Scientist: How does a binder grip a surface where greasy side chains lie among charged ones? It has to cover the first kind without stranding the second away from water. That is the problem on this largely helical face of a RidA family protein from Anaerolineae, and our binder is a nanobody.

The target sequence is: MGIEYIDRNDPAWEFTFSTCVRAGDFLFTSHHGGYNFEENKWPESIEDQTMQCFINLKRSLEAAGATLDDVVKTTVYLKKINGFDRMKEVYRHQFSKGYPARMTAVSEFIVPECLIMIEAIAYTPR

The starting nanobody is: DVQLQASGGGSVQAGGSLRLSCVASQNVFSNFYMGWYRQVPGSQRERVALIIGDYILYAGSVEGRFTISRDNAKNSIYLQMNNLKPEDSAVYYCRAYYDRFYWGQGTQVTVSS

Modelled complex:
Amino acid sequence: MGIEYIDRNDPAWEFTFSTCVRAGDFLFTSHHGGYNFEENKWPESIEDQTMQCFINLKRSLEAAGATLDDVVKTTVYLKKINGFDRMKEVYRHQFSKGYPARMTAVSEFIVPECLIMIEAIAYTPR
Amino acid sequence: DVQLQASGGGSVQAGGSLRLSCVASQNVFSNFYMGWYRQVPGSQRERVALIIGDYILYAGSVEGRFTISRDNAKNSIYLQMNNLKPEDSAVYYCRAYYDRFYWGQGTQVTVSS
């Protein structure tokens, strides 16, 4: 069983990384920020950016044949600690079968408008 | 397809009240993410109020003066706006997530001093 590199063919993904990498039964996503590709802007609020993060993450998972329900681990980076509780109010609605393991940390981002980034590991046995 | 129709805007003097309504063509307001945004010319739309499941959030500038509510039987959400200020003048939009985000048409609110 090999390694499979998965891209969405989105101009914002023309970086030095894959959208997802499948290794065996596991799928590893790249980072996902809250950029709204339909409106071409960063939403101003942490709530809207969190929602957009999950919209973007779902699209990447779907390109790999997976869903949010396959996610077993998330890593959440926040620009500011005061966004934590507000992020969680959006986050709690994203998983229907149970919450994945989660690590949450505060970090600086390359793009100053970005308030949150999420990456995920999914389990998709064949 | 989902369509959202906002109404209830108008002109009032400062200290007055207005109630905005947004009616959906489908039962989208039984989902978890919906709310009201506003826009003045030259600015991006800003969040005014959100319903996230059972949780309700307001912009700091309107907290205590505005109340968002929903009525699933009428496929509607509302924004009760009390003690209006000239700074509240804007085009108000409703928004909901169903399978993607949908925007209603704007309704103008004008508050004179």

Colleague: All structures and binding effects here are computed, not measured. Numbering runs sequentially along each chain, without an antibody scheme. The target offers nonpolar M51, I55 and V90 alongside acidic E47, D48 and E89. Each design is compared with the template, meaning the best one so far.

Scientist: What does F101S do, in the nanobody's CDR3?

Colleague: Predicted affinity rises sharply. F101 lay against the target's M51 and I55, whereas serine only grazes E39. The binder's Y37 loses its hydrogen bond to D48, but its Y97 now rests on D48 and hydrogen-bonds to Q52. Removing one ring may let the other settle in. This becomes the template.

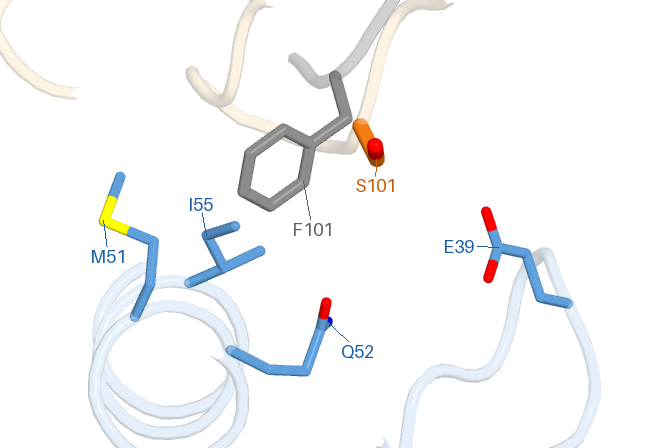
F101S near target E39, M51, Q52 and I55, with the old side chain gray, the new one orange and target residues blue. Throughout, dashed lines are the polar contacts of just the one model drawn; the text counts only contacts that most of the models share.

Scientist: And Y55F, in CDR2?

Colleague: It is a much poorer predicted binder. Y55 sat against the target's E89, and with phenylalanine the model finds no reliable binding arrangement. Only a hydroxyl is removed, and it had no evident hydrogen bond, so the contacts don't explain the loss.

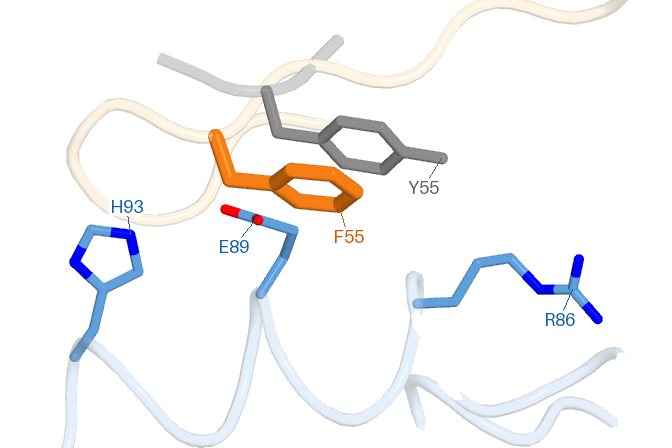
Y55F with target R86, E89 and H93.

Scientist: What about Y97A, in CDR3?

Colleague: That is predicted to bind worse. The tyrosine covered the target's D48, M51 and I55 and hydrogen-bonded to Q52 and the D48 backbone. Alanine just brushes M51 and I55. Other binder residues pick up D48 contacts, but F32 loses M51 and H93. With serine at 101, this probably leaves the nonpolar patch poorly covered.

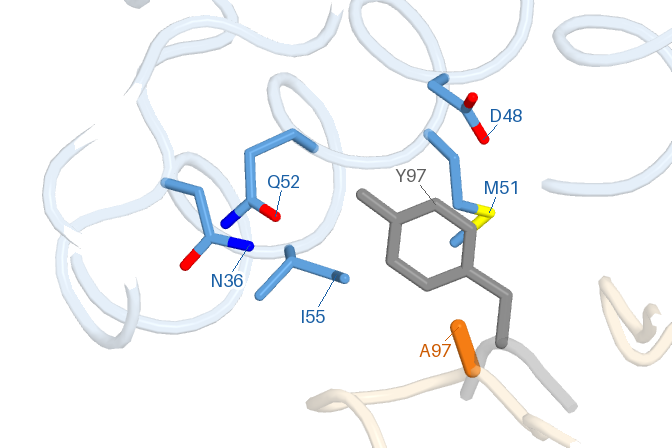
Y97A with target N36, D48, M51, Q52 and I55.

Scientist: How does R100W fare, in the same loop?

Colleague: It is predicted to be strongly deleterious. The binder's R100 lay against the target's E38, and the variant has no dependable placement. A flexible, positive side chain plausibly suits that acidic neighbor better than a bulky neutral ring.

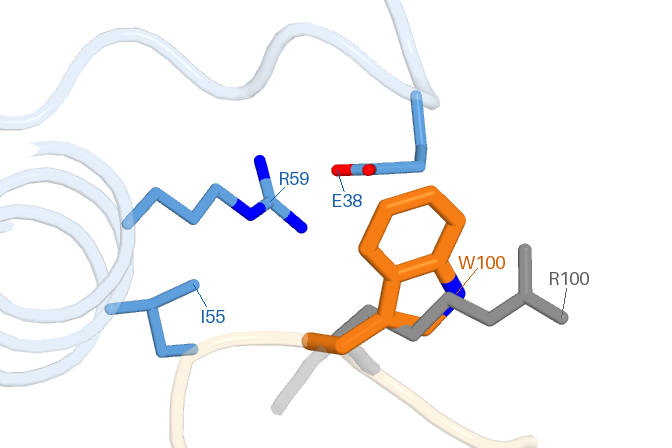
R100W laid onto the earlier design's pose, with target E38, I55 and R59.

Scientist: Over in CDR1, what happens with F32Y?

Colleague: Predicted affinity falls steeply. Phenylalanine contacted the target's M51 and H93, while tyrosine keeps only a faint touch on H93. The added hydroxyl may be hard to accommodate there, displacing the ring.

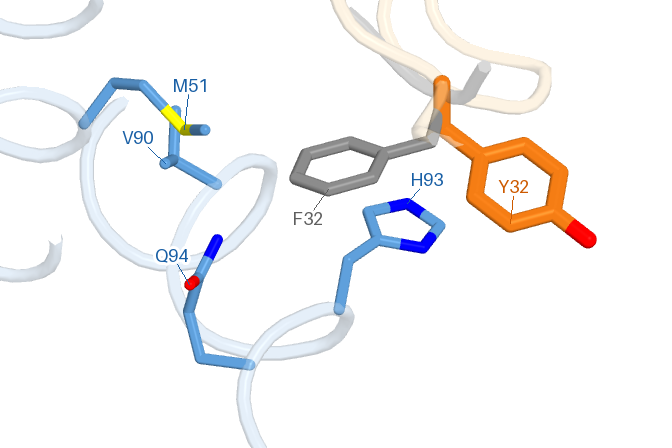
F32Y with target M51, V90, H93 and Q94.

Scientist: And R100V?

Colleague: It too is predicted to bind far worse, with no convincing complex to replace the one where arginine met E38. Since a small and a large hydrophobic residue both fare badly, I suspect arginine's charge or flexible reach matters.

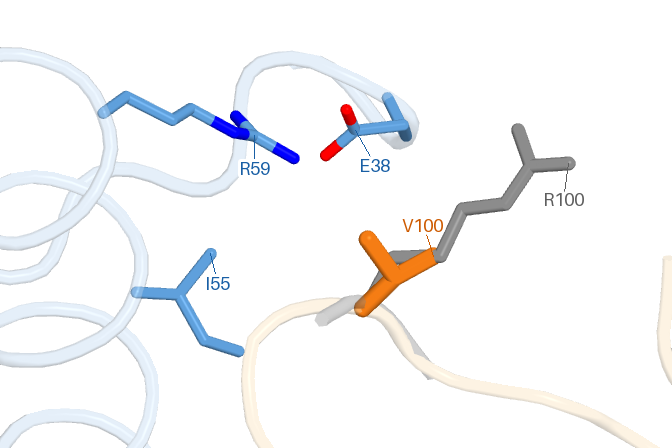
R100V laid onto the earlier design's pose, with target E38, I55 and R59.

Scientist: What comes of Y33R+R95K+R100M?

Colleague: A much poorer predicted binder, whose position on the target is uncertain. In CDR1, Y33 packed against the target's E47, M51 and V90, hydrogen-bonding to D48 and to the backbone of both E47 and D48. In CDR3, R95 formed a salt bridge with D48, and R100 met E38. With all three altered, the blame can't be assigned.

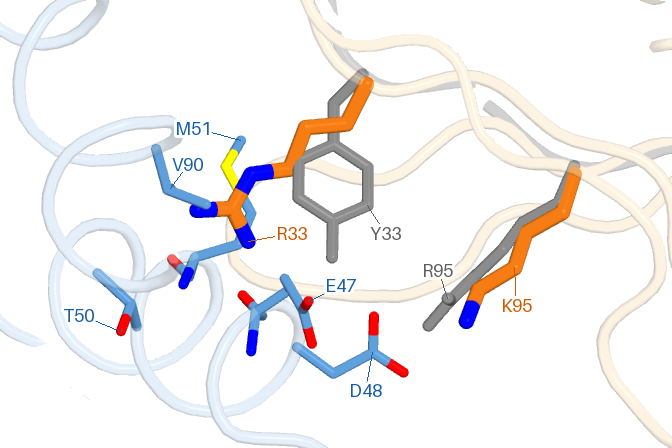
Y33R+R95K laid onto the earlier design's pose, with target E47, D48, M51 and V90.

Scientist: Then Y33W, by itself?

Colleague: Predicted affinity drops a long way, and no trustworthy pose emerges. Tryptophan is still aromatic, but it is wider and lacks the hydroxyl. It probably can't combine packing on M51 and V90 with hydrogen bonding at E47 and D48 as tyrosine does.

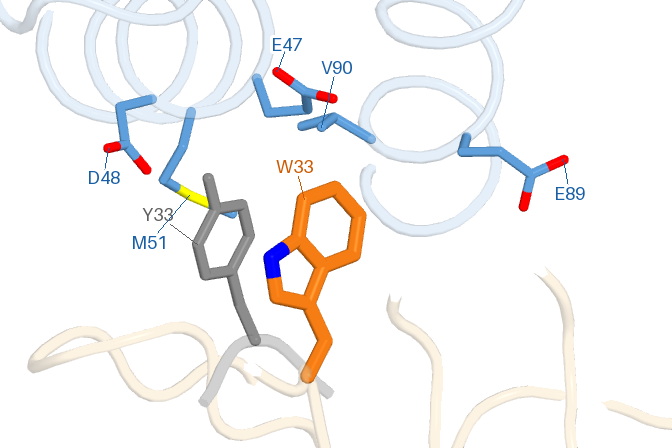
Y33W with target E47, D48, M51, E89 and V90.

Scientist: What does Y97L give?

Colleague: The change is predicted to be highly deleterious. Leucine keeps contact with the target's M51 and I55 but gives up D48 and Q52, while the binder's Y55 gains a hydrogen bond to E47. Nonpolar cover alone seems insufficient in this template, though the contacts don't show why the loss exceeds alanine's.

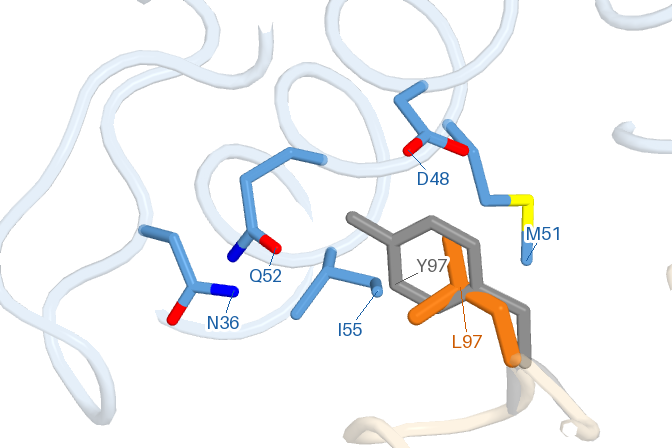
Y97L with target N36, D48, M51, Q52 and I55.

Scientist: How about D99S, also in CDR3?

Colleague: It is predicted to bind much worse, without a settled binding mode. D99 hydrogen-bonded to the target's R59 through its backbone, which serine also has, so that bond alone is no explanation. Aspartate might help shape the loop or complement the nearby positive charge.

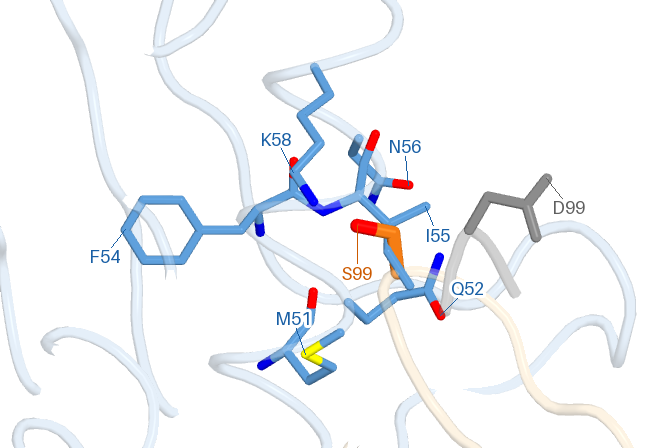
D99S laid onto the earlier design's pose, with target Q52, I55, N56 and K58.

Scientist: And R95K on its own?

Colleague: Predicted affinity falls heavily, and the model can't place the nanobody with confidence. Lysine keeps the charge, but the salt bridge to the target's D48 may depend on arginine's longer reach and flat head, which can donate hydrogen bonds to both carboxylate oxygens.

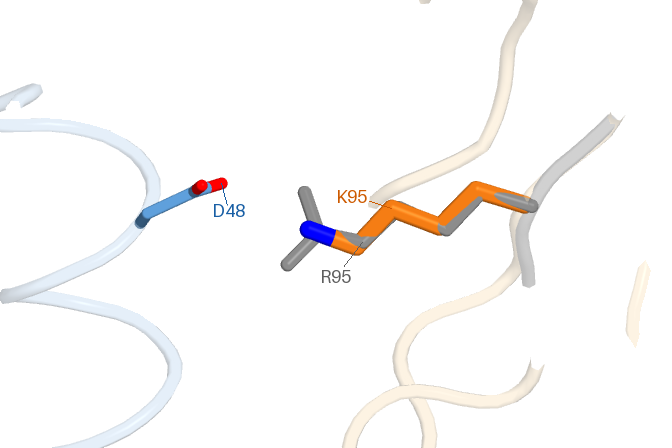
R95K laid onto the earlier design's pose, with target D48.

Scientist: What is the effect of F32P?

Colleague: It is a better predicted binder. Proline keeps the contact with the target's H93 and relinquishes M51. The contacts don't explain the gain, but proline restricts the backbone and may hold CDR1 in a useful shape. The template now carries F32P+F101S.

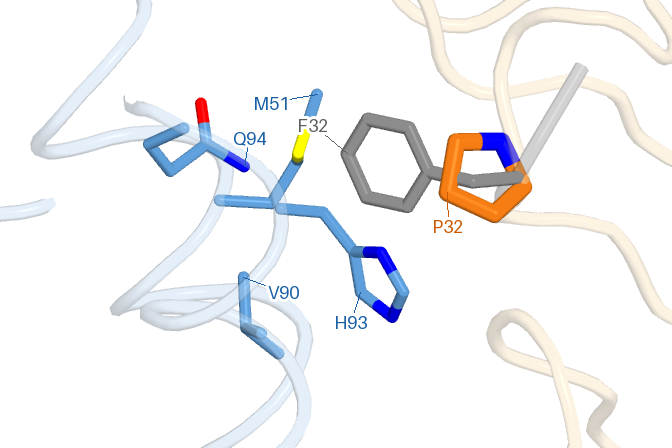
F32P with target M51, V90, H93 and Q94.

Scientist: What about Y55F+Y97A+S101F?

Colleague: Together they are predicted to be beneficial, and this becomes the template. The restored F101 spans the target's D48, M51, Q52 and I55, much as Y97 did, while A97 sits against M51. F55 keeps the E89 contact, and elsewhere in the binder I52 gains E89 and L57 gains R86.

Y55F and Y97A were each unfavorable in an earlier template, so context matters. Positions 97 and 101 may work best with one ring and one small partner, though no single change can take the credit.

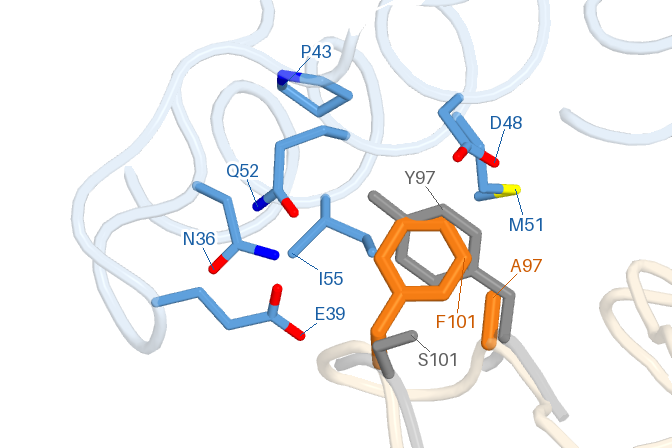
Y97A+S101F with target E39, D48, M51, Q52 and I55.

Scientist: How does P32Q+Y33I+R100F turn out?

Colleague: It is predicted to bind far worse, and no credible complex forms. The binder gives up the proline against H93, the tyrosine that hydrogen-bonds at E47 and D48, and the arginine beside E38. Isoleucine's side chain can't make those bonds, but any of the three changes could contribute.

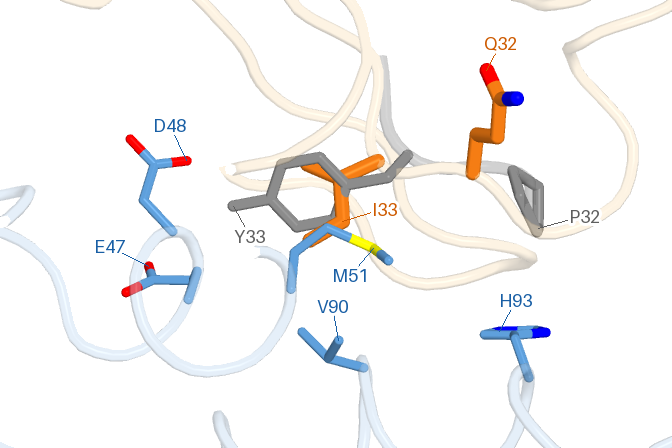
P32Q+Y33I laid onto the earlier design's pose, with target E47, D48, M51, V90 and H93.

Scientist: And S30K, in CDR1?

Colleague: That is predicted to be neutral. Neither serine nor lysine makes a lasting contact with the target, so the added charge presumably stays in water. The template keeps S30.

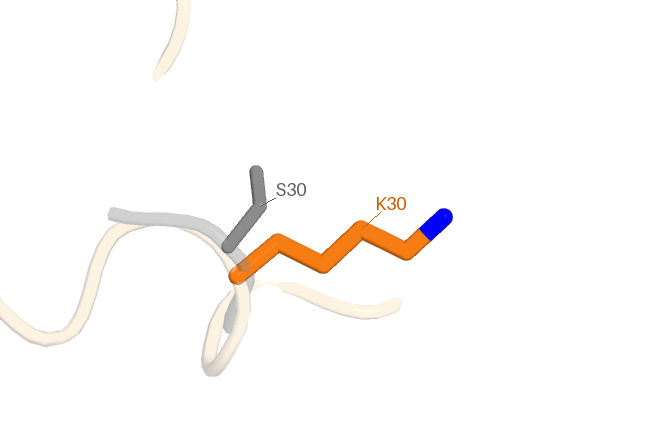
S30K, with no target residue close enough to be drawn.

Scientist: What happens with R95Y?

Colleague: Predicted affinity falls. The salt bridge to the target's D48 gives way to a glancing tyrosine contact. The binder's framework residue R45 gains a salt bridge to E39, but also comes close to the like-charged K41. As with lysine, the result suggests that arginine is particularly suited to D48.

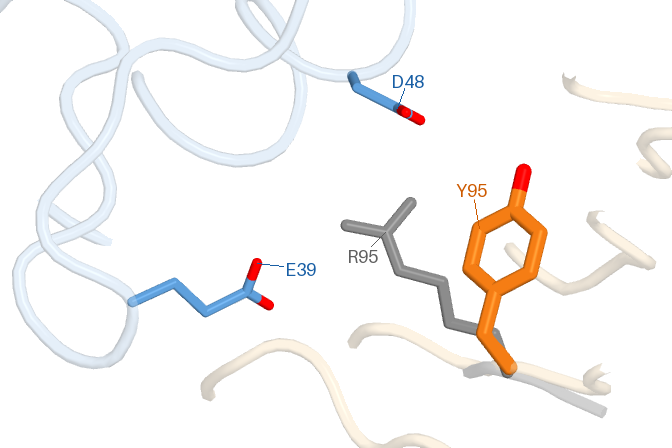
R95Y with target E39 and D48.

Scientist: What does F55L do?

Colleague: It makes a much poorer predicted binder. Leucine still touches the target's E89, and the binder's R95 gains a salt bridge to E39. However, Y33 loses its contact with V90 and its hydrogen bonds to the E47 and D48 backbone. A ring at 55 may help keep that tyrosine seated.

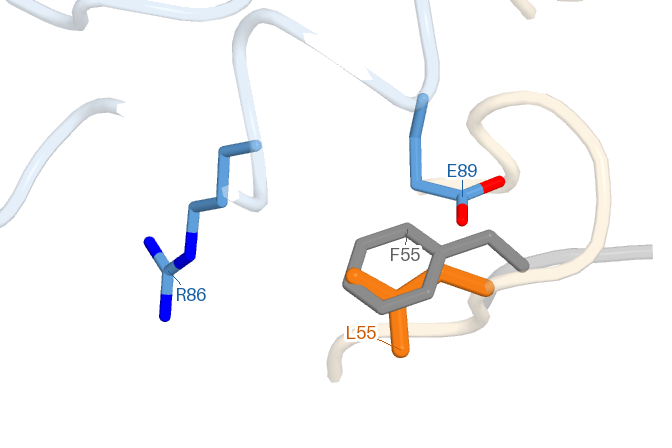
F55L with target R86 and E89.

Scientist: And P32M+Y33T+Y98W?

Colleague: The combination is predicted to be severely deleterious, leaving the pose unresolved. P32 had contacted the target's H93, and Y98 in CDR3 only skimmed I55. Threonine has a hydroxyl but is probably too short to replace Y33 at E47 and D48. Again, the individual effects can't be separated.

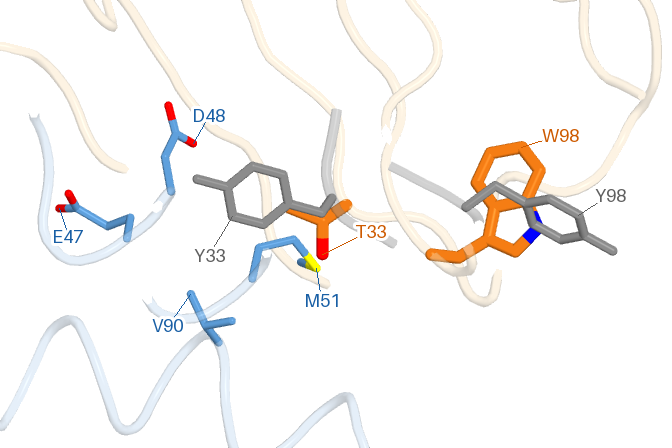
Y33T+Y98W with target E47, D48, M51 and V90.

Scientist: Which design is best overall?

Colleague: The one carrying F32P+Y55F+Y97A relative to the start, with F101 back in place. It is predicted to bind far better than the starting nanobody, and its interface is modelled with confidence.

Its sequence is: DVQLQASGGGSVQAGGSLRLSCVASQNVFSNPYMGWYRQVPGSQRERVALIIGDFILYAGSVEGRFTISRDNAKNSIYLQMNNLKPEDSAVYYCRAAYDRFYWGQGTQVTVSS

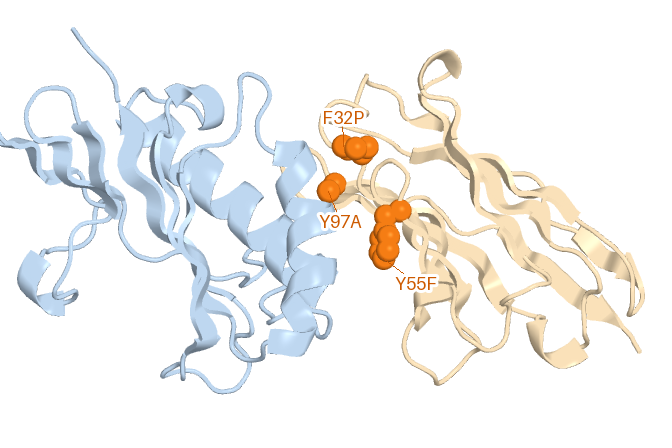
The whole final complex, with the target pale blue, the binder pale orange and side chains that differ from the start as orange spheres.

Scientist: So what does this target want from a binder?

Colleague: The predictions favor nonpolar cover combined with well-placed polar partners. On the binder, that means tyrosine at 33 to reach the target's E47, D48, M51 and V90, and arginine at 95 to pair with D48. They favor one aromatic ring from 97 or 101 over M51 and I55, with a small residue at the other position. They also prefer proline at 32 against H93, a ring at 55 beside E89, aspartate at 99 and arginine at 100 next to E38. The binder's R47, L50, I52 and L57 surround the target's E47, but their importance is untested.

The predictions argue against replacing Y33, putting hydrophobic residues at 100, or shrinking both 97 and 101. They also warn against trusting conservative swaps: F32Y, R95K and Y55F each carry a large predicted cost when made alone, although F55 sits in the best design.